# Supplementary Note: Serial Mutagenesis of a Helical Minibinder Against a LuxR-Type HTH Domain Protein

The target is the HTH luxR-type domain-containing protein from Pseudomonas.

Target sequence: MNIATITAGNWAGSLGRGLAPRELEATLYAANDLTAKEIARLMGITPGAVSKRLDDAKFKLGVRSIRGLVMEAFKRGLIHTFTPDPQQQNSDCEGVFLA

Starting design, an 88-residue minibinder: HEEDIEKEFSEYVKENKILQKMLKLMDKKDAKAFIRVLKSFGYDKMSREQRRRDLRQMLRLFADFYKDEGKDELAEKFEKLLEELEKQ

Backbone model:
């Protein structure tokens, strides 16, 4: 079974492993320390909708904070650090280019 | 098979003192989960430079998390590991 992944800067995440696609995407952007407004712009939704996606993810993972969400997602293997090879990095990034 | 995975990563981790120290700061259950995650993403097949950069990001995540939890002593230990990594 192929598991699709998405990346955002120095983080990558695996779809189909417990978080809905928009929940995983928002969590990945949060791992890159983006604000709700920045995440909303990248996802093409309102900041309130971003907050709802993050709240749903927090509920699913049993955590109360955004940093706790990122940590728990990491511990479960839903997201992981990703350091692109300088030669082909960022070209596959869907969303945010981060320094 | 889990025991075999742990043995393989034990040899790999043996050459990475900062990662060894990081794993020792976690409880045993979290350390096993962490190793499984690293293996699933192919951490052992990355270049040393890529592994070093990924390790930096993981140390930052843990240090910030523990600081937010009010576990200042533990957060400081992860911050010191991050400083050690930056000096390499």
């Amino acid at each position: 079974m192929n598991i699709a992944t998405i990346t955002a800067g120095n983080w990558a995440g695996s779809l189909g492993r417990g978080l809905a696609p928009r929940e995983l995407e928002a969590t990945l952007y949060a791992a890159n320390d983006l604000t709700a407004k920045e995440i909303a712009r990248l996802m093409g939704i309102t900041p309130g909708a971003v907050s709802k996606r993050l709240d749903d993810a927090k509920f699913k993972l049993g955590v109360r904070s955004i940093r706790g969400l990122v940590m728990e997602a990491f511990k479960r293997g839903l997201i992981h650090t990703f350091t692109p090879d300088p030669q082909q990095q960022n070209s596959d990034c869907e969303g945010v280019f981060l320094a | 098979h889990e025991e075999d995975i742990e043995k393989e990563f034990s040899e790999y981790v043996k050459e990475n003192k900062i990662l060894q120290k990081m794993l020792k700061l976690m409880d045993k259950k979290d350390a096993k989960a962490f190793i499984r995650v690293l293996k699933s993403f192919g951490y052992d097949k990355m270049s040393r430079e890529q592994r070093r950069r990924d390790l930096r990001q993981m140390l930052r995540l843990f240090a910030d998390f523990y600081k937010d939890e009010g576990k200042d002593e533990l957060a400081e230990k992860f911050e010191k590991l991050l400083e050690e990594l930056e000096k390499q």

All structures and all effects on binding described here are computed by a prediction model; none has been measured at the bench.

## R53F + F65E

Each mutant is compared with the template, meaning the best design so far; here that is the starting design. Both mutations fall on binder helix 4. R53 packs against the target's T83, while F65 lies over the target's R67, G68 and M71. The double mutant is predicted to bind much more weakly, and the template stands. The model no longer places the binder reliably, so no new contacts can be read. A likely factor is the acid at 65, which suits the nonpolar M71 poorly, but R53F may contribute too.

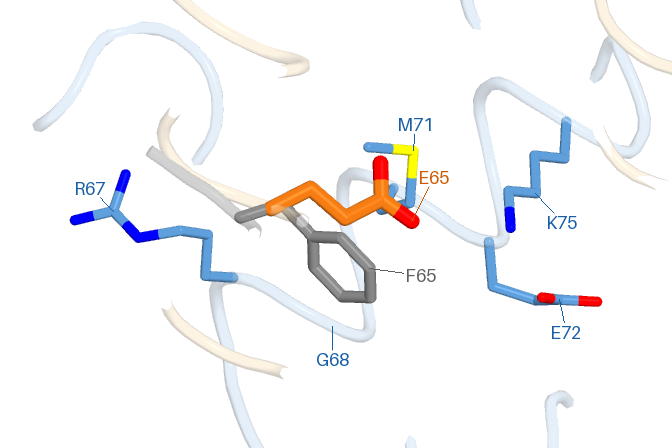
Close-up of F65E laid onto the template's pose, with the old side chain in gray, the new one in orange and the target's R67, G68, M71, E72 and K75 in blue. In every panel, a dashed line is a polar contact in that particular model; the discussion ignores those that don't recur across predictions.

## L61E + F65L

Binder L61, also on helix 4, sits among the target's W11, V70, M71 and F74. Its neighbor F65 covers R67, G68 and M71. Swapping both is expected to hurt badly, so the template is kept. Again the pose is too uncertain to show what either new side chain touches. A charged glutamate in place of leucine probably fits these largely nonpolar surroundings poorly, although the loss of the aromatic ring at 65 cannot be separated from it.

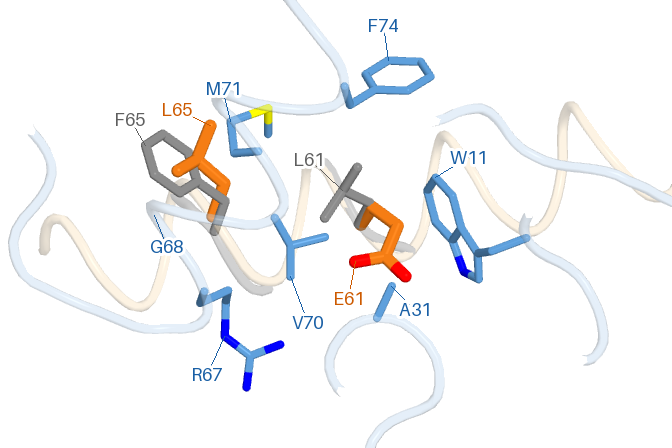
Close-up of L61E and F65L laid onto the template's pose, with the target's W11, A31, R67, G68, V70, M71 and F74.

## Q57V + E83K

Q57 on binder helix 4 packs on the target's N10 and T81. E83, on helix 5, has no steady contact with the target. This mutant is predicted to bind more tightly and becomes the template, carrying both mutations forward. V57 keeps N10 and T81 and adds the target's W11, whereas K83 still touches nothing steadily. The nonpolar valine probably suits the tryptophan better than the polar glutamine does, but the share due to E83K is unknown.

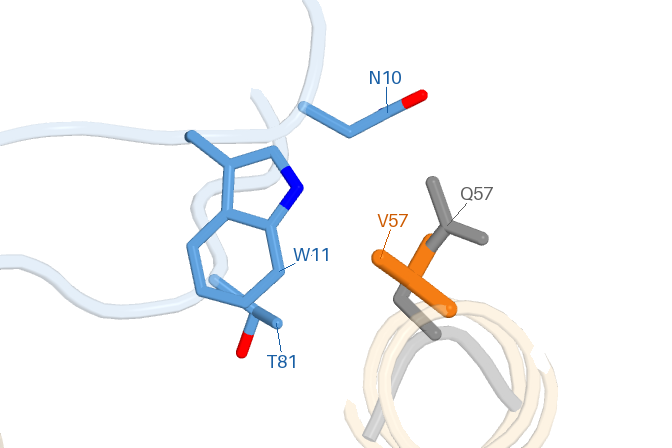
Close-up of Q57V beside the target's N10, W11 and T81.

## R53F + F62D

The arginine at binder position 53 still packs on the target's T83. F62, further along helix 4, rests on the target's M71 and F74. With both replaced, binding is predicted to be much weaker, and the template does not change. The placement is not dependable enough to assign new contacts. Putting a charged aspartate where a phenylalanine met two nonpolar side chains is a plausible cause, with R53F as a possible second one.

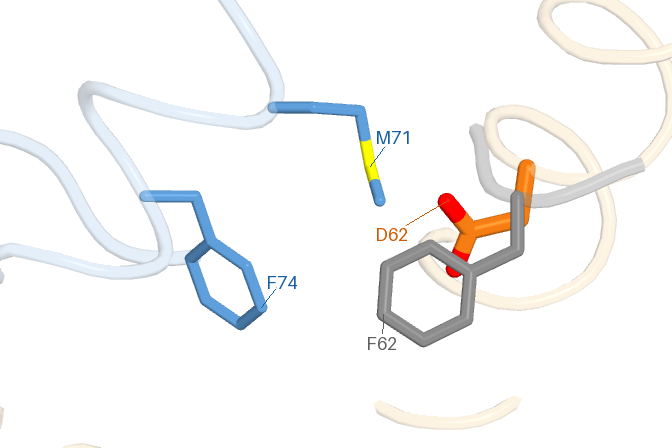
Close-up of F62D laid onto the template's pose, with the target's M71 and F74.

## V37I + L61G

V37 lies on binder helix 3 and packs on the target's G77. L61 on helix 4 contacts the target's W11, V70 and M71. The pair is expected to hurt severely, leaving the template as it is. No reliable interface emerges from the model. Glycine has no side chain with which to fill leucine's place, which probably matters, but the effect of V37I alone remains open.

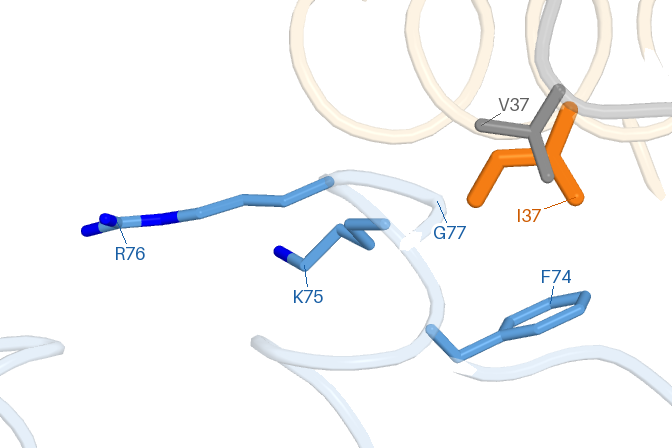
Close-up of V37I laid onto the template's pose, with the target's F74, K75, R76 and G77.

## F41Q + L61K

F41, on binder helix 3, packs on the target's H80, and L61 holds its place against W11, V70 and M71. The mutant is predicted to bind more weakly, so neither mutation is retained. Q41 still packs on H80 and hydrogen-bonds to the backbone of the target's T81. K61 forms a salt bridge with the target's D33, hydrogen-bonds to the backbone of A31 and packs on A31 and W11, but it loses V70 and M71. The new polar contacts apparently do not repay the lost nonpolar ones.

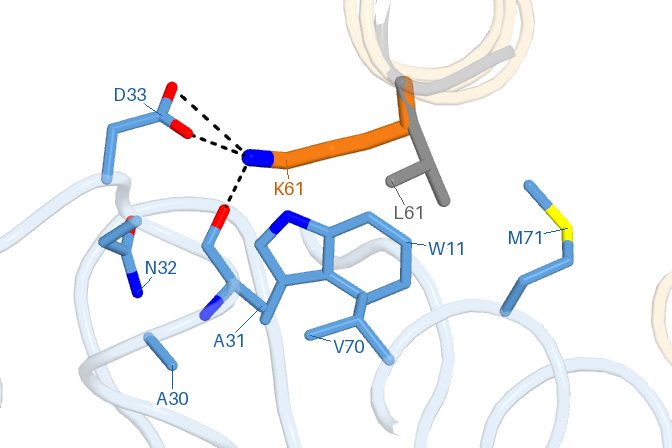
Close-up of L61K with the target's W11, A30, A31, N32, D33, V70 and M71.

## F41R + F65S

Here the phenylalanine that meets the target's H80 and the one that covers R67, G68 and M71 are both exchanged. Weaker binding is predicted, and the template remains in place. R41 packs on the target's T81 and hydrogen-bonds to its backbone. S65 hydrogen-bonds to the backbone of R67 and still packs on R67 and M71, but not G68. Elsewhere, binder D54 loses its contacts with T81 and T83, and V57 loses N10. Two aromatic rings are gone, and serine is probably too small to cover what phenylalanine did.

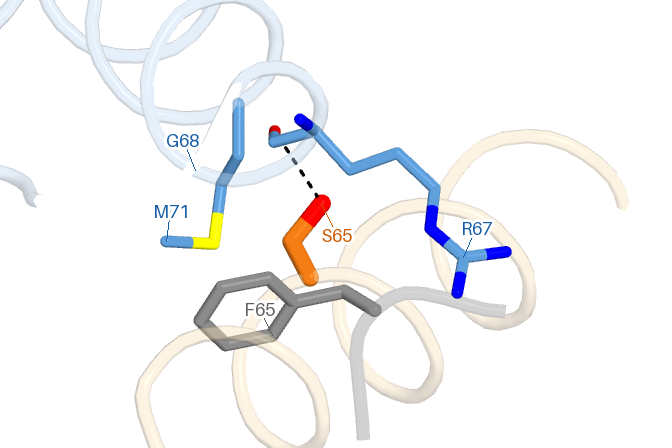
Close-up of F65S with the target's R67, G68 and M71.

## D54S

This single mutation is on binder helix 4, where D54 hydrogen-bonds to the target's T81 and T83 and packs on T81. It is predicted to bind much more tightly, and S54 joins V57 and K83 in the template. S54 keeps only the hydrogen bond to T81. Meanwhile, binder F41 gains packing on the target's F74, R53 gains a hydrogen bond to the backbone of P84, and D30 loses its salt bridge with K75. Since T81 and T83 are neutral, an uncharged partner may simply suit them better than an acid.

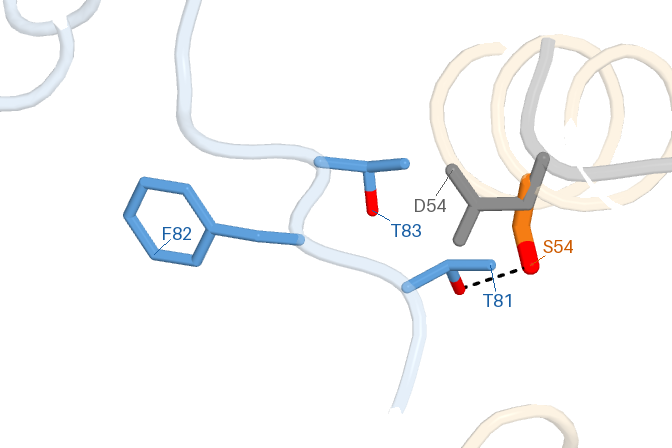
Close-up of D54S with the target's T81, F82 and T83.

## F65T + D68E

F65 covers the target's R67, G68 and M71, and D68, nearby on binder helix 4, packs on R67 and forms a salt bridge with it. Changing both is predicted to weaken binding greatly; the template is unchanged. T65 retains R67 and M71 but not G68. E68 still packs on R67 and hydrogen-bonds to the target's S65, yet the salt bridge is lost. The smaller, non-aromatic threonine and the missing charge pair could each contribute.

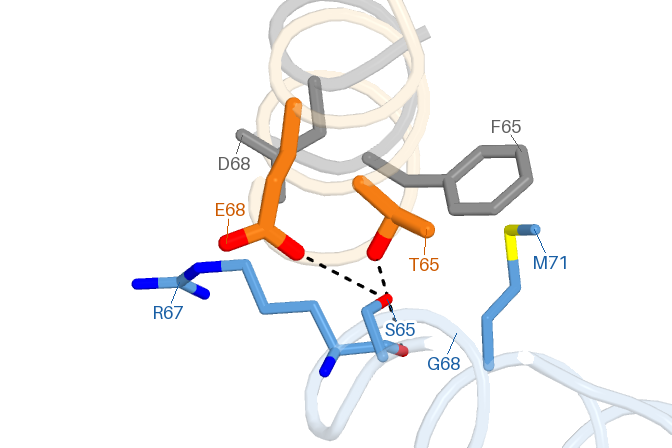
Close-up of F65T and D68E with the target's S65, R67, G68 and M71.

## Q50F + S54N

Both positions are on binder helix 4: Q50 hydrogen-bonds to the backbone of the target's T83, and S54 to T81. The mutant is expected to hurt by a large margin, and the template carries on. F50 packs on the target's P86 instead, while N54 keeps its hydrogen bond to T81 and packs there too. Binder R53 loses its contacts with T83 and P84, and F41 loses F74. Phenylalanine's side chain cannot replace glutamine's hydrogen bond, a probable part of the loss.

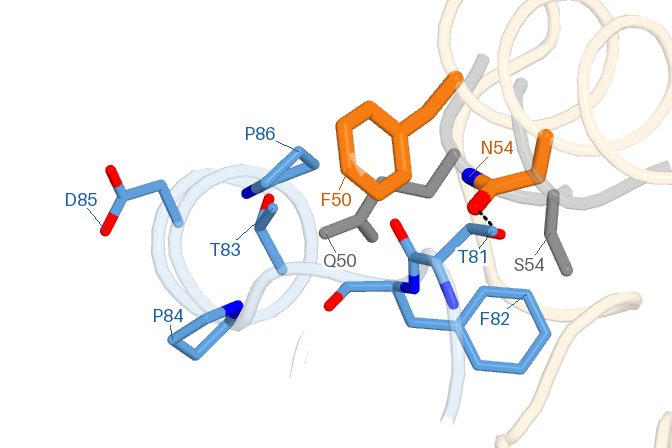
Close-up of Q50F and S54N with the target's T81, F82, T83, P84, D85 and P86.

## Q50M + V57A

Q50 is replaced again, this time alongside V57, which packs on the target's N10, W11 and T81. Much weaker binding is predicted, and the template is retained. M50 packs on T83 and D85 without the hydrogen bond to T83's backbone, and A57 touches only W11. Binder R53 also loses its hydrogen bond to P84's backbone. Methionine cannot supply the lost hydrogen bond and alanine is smaller than valine, so both changes may be harmful.

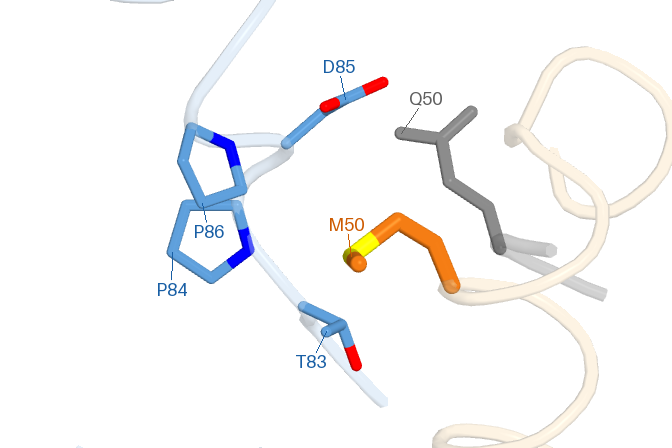
Close-up of Q50M with the target's T83, P84, D85 and P86.

## V37G + F65Y

V37 on binder helix 3 now packs on the target's F74 and K75; F65 is as before, over R67, G68 and M71. This mutant is predicted to bind much more weakly and is not carried forward. Y65 keeps all three of its predecessor's contacts, whereas G37 has only a marginal contact with the target's H80. The missing side chain at 37 is the more visible loss, though the added hydroxyl at 65 may also carry a cost.

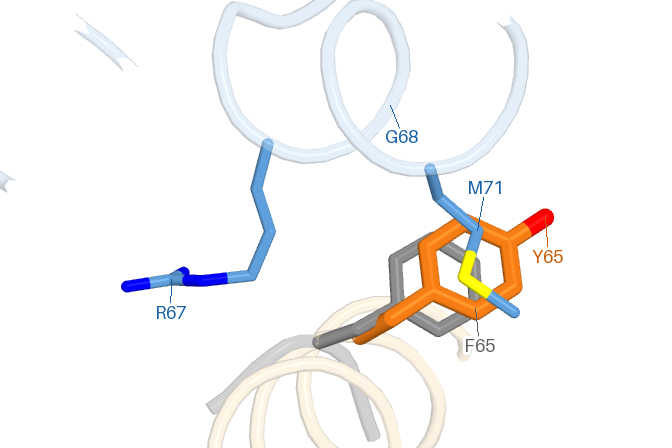
Close-up of F65Y with the target's R67, G68 and M71.

## F62Y + D64E

F62 packs on the target's M71 and F74. D64, two residues on, pairs with the target's R67 while lying close to D33, which has the same charge. The mutant is predicted to bind about as well as the template, which therefore stays. Y62 and E64 reproduce the old contacts, and binder R60 gains a salt bridge with D33. Tyrosine keeps the aromatic ring and glutamate the negative charge, which probably explains why so little changes.

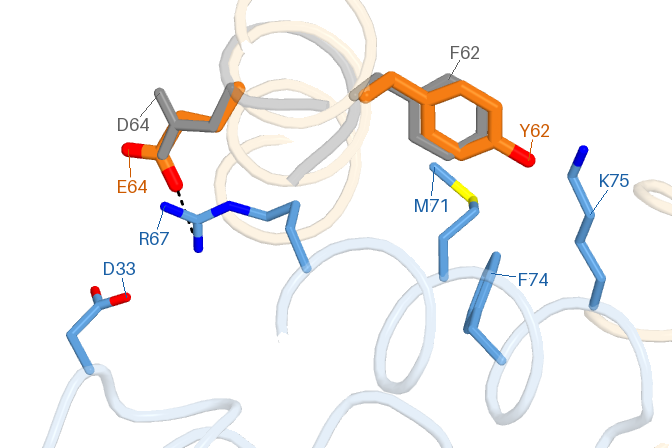
Close-up of F62Y and D64E with the target's D33, R67, M71, F74 and K75.

## R53F + E49M

On binder helix 4, R53 packs on the target's T83 and hydrogen-bonds to the backbone of P84, while E49 has no steady contact. The pair is expected to hurt, and the template is kept. F53 packs on N10 and T83, and M49 makes no steady contact. Phenylalanine's side chain cannot form the hydrogen bond to P84, a likely disadvantage. Binder Q50 also loses its hydrogen bond to T83's backbone.

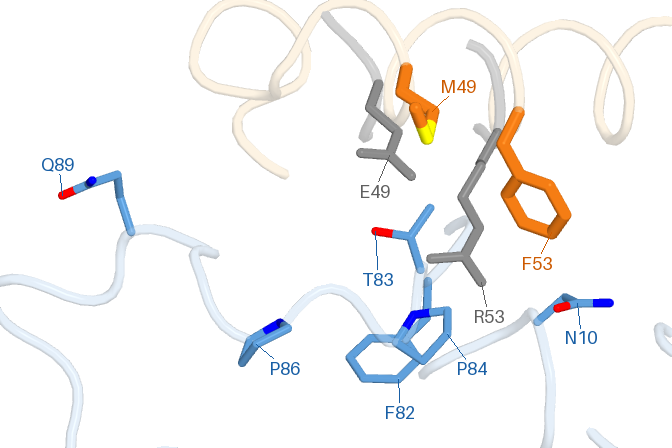
Close-up of R53F and E49M with the target's N10, F82, T83, P84, P86 and Q89.

## R53Y + E49Q

The same two binder positions change, with R53 again giving up its place at the target's T83 and P84. Binding is predicted to be weaker, so the template holds. Y53 hydrogen-bonds to N10 and packs on T83 and P84, but the hydrogen bond to P84's backbone disappears, as does Q50's to T83. Q49 has no steady contact. Tyrosine's polar hydroxyl apparently does not make up for the loss of arginine.

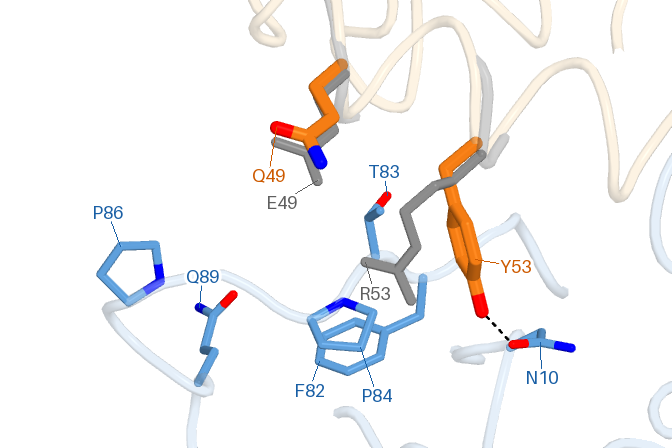
Close-up of R53Y and E49Q with the target's N10, F82, T83, P84, P86 and Q89.

## Q50N + F62P

Q50 hydrogen-bonds to the backbone of the target's T83, and F62 packs on M71 and F74. Replacing both is predicted to weaken binding greatly, and the template is untouched. N50 packs on T83 without the hydrogen bond, and P62 reaches M71 but not F74. S54 also loses its hydrogen bond to T81. Proline lacks the aromatic ring of phenylalanine, and asparagine is shorter than glutamine; either could matter.

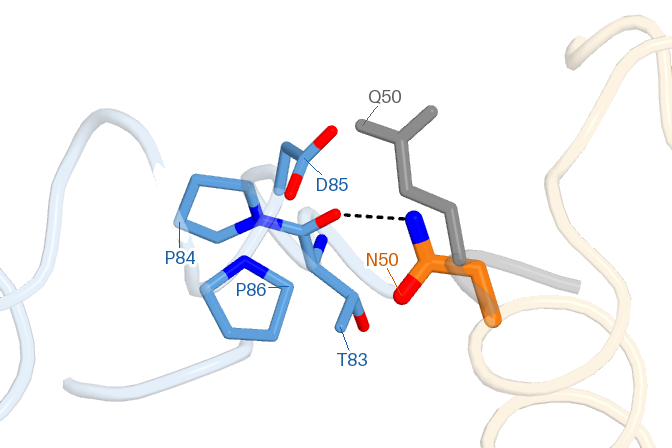
Close-up of Q50N with the target's T83, P84, D85 and P86.

## A33I + R60K

A33 on binder helix 3 and R60 on helix 4 both lack steady target contacts in the template. Together, their replacements are predicted to bind more tightly, and both are carried forward. I33 packs on the target's K75, and K60 forms a salt bridge with D33. In exchange, binder D64 loses its contacts with R67, and D68 loses its salt bridge there. Isoleucine's larger side chain offers more surface than alanine's, but the benefit cannot be divided between the two mutations.

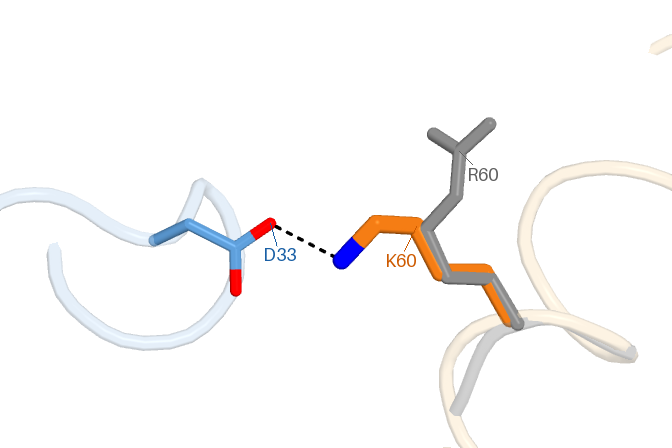
Close-up of R60K with the target's D33.

## Final design

The last mutant is the overall best, predicted to bind much more tightly than the starting design. It carries A33I, D54S, Q57V, R60K and E83K.

Final sequence: HEEDIEKEFSEYVKENKILQKMLKLMDKKDAKIFIRVLKSFGYDKMSREQRRRSLRVMLKLFADFYKDEGKDELAEKFEKLLKELEKQ

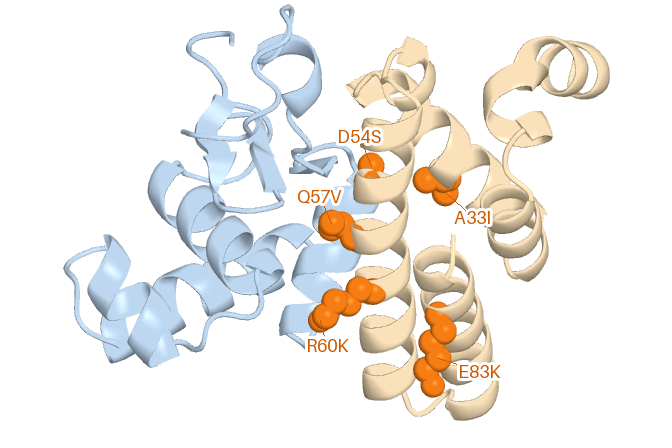
The whole final complex, with the target in pale blue, the binder in pale orange and the side chains that differ from the starting design as orange spheres.

## What this target wants from a binder

The predictions favor a nonpolar core on binder helix 4. L61 fills the space among the target's W11, V70, M71 and F74, and glutamate, glycine and lysine there all accompany losses. F65 covers R67, G68 and M71, and no tested replacement improves on it. Position 62 appears to need an aromatic side chain: tyrosine is tolerated, while aspartate and proline appear in much weaker mutants. From helix 3, V37 and F41 add nonpolar contacts worth keeping.

Near the target's T81, T83 and P84, the predictions favor hydrogen-bonding side chains: Q50, R53 and a small, neutral S54. Only D54S was tested alone, so it is the clearest lesson. Valine at 57 suits N10, W11 and T81. At the edge, a positive charge at 60 can pair with D33, whereas placing one at 61 sacrifices core packing.

What to avoid, on these predictions, is charge within the core, loss of side-chain bulk there, and greasy replacements for Q50 or R53. Most of these lessons come from paired mutations, so the weight of each position remains uncertain.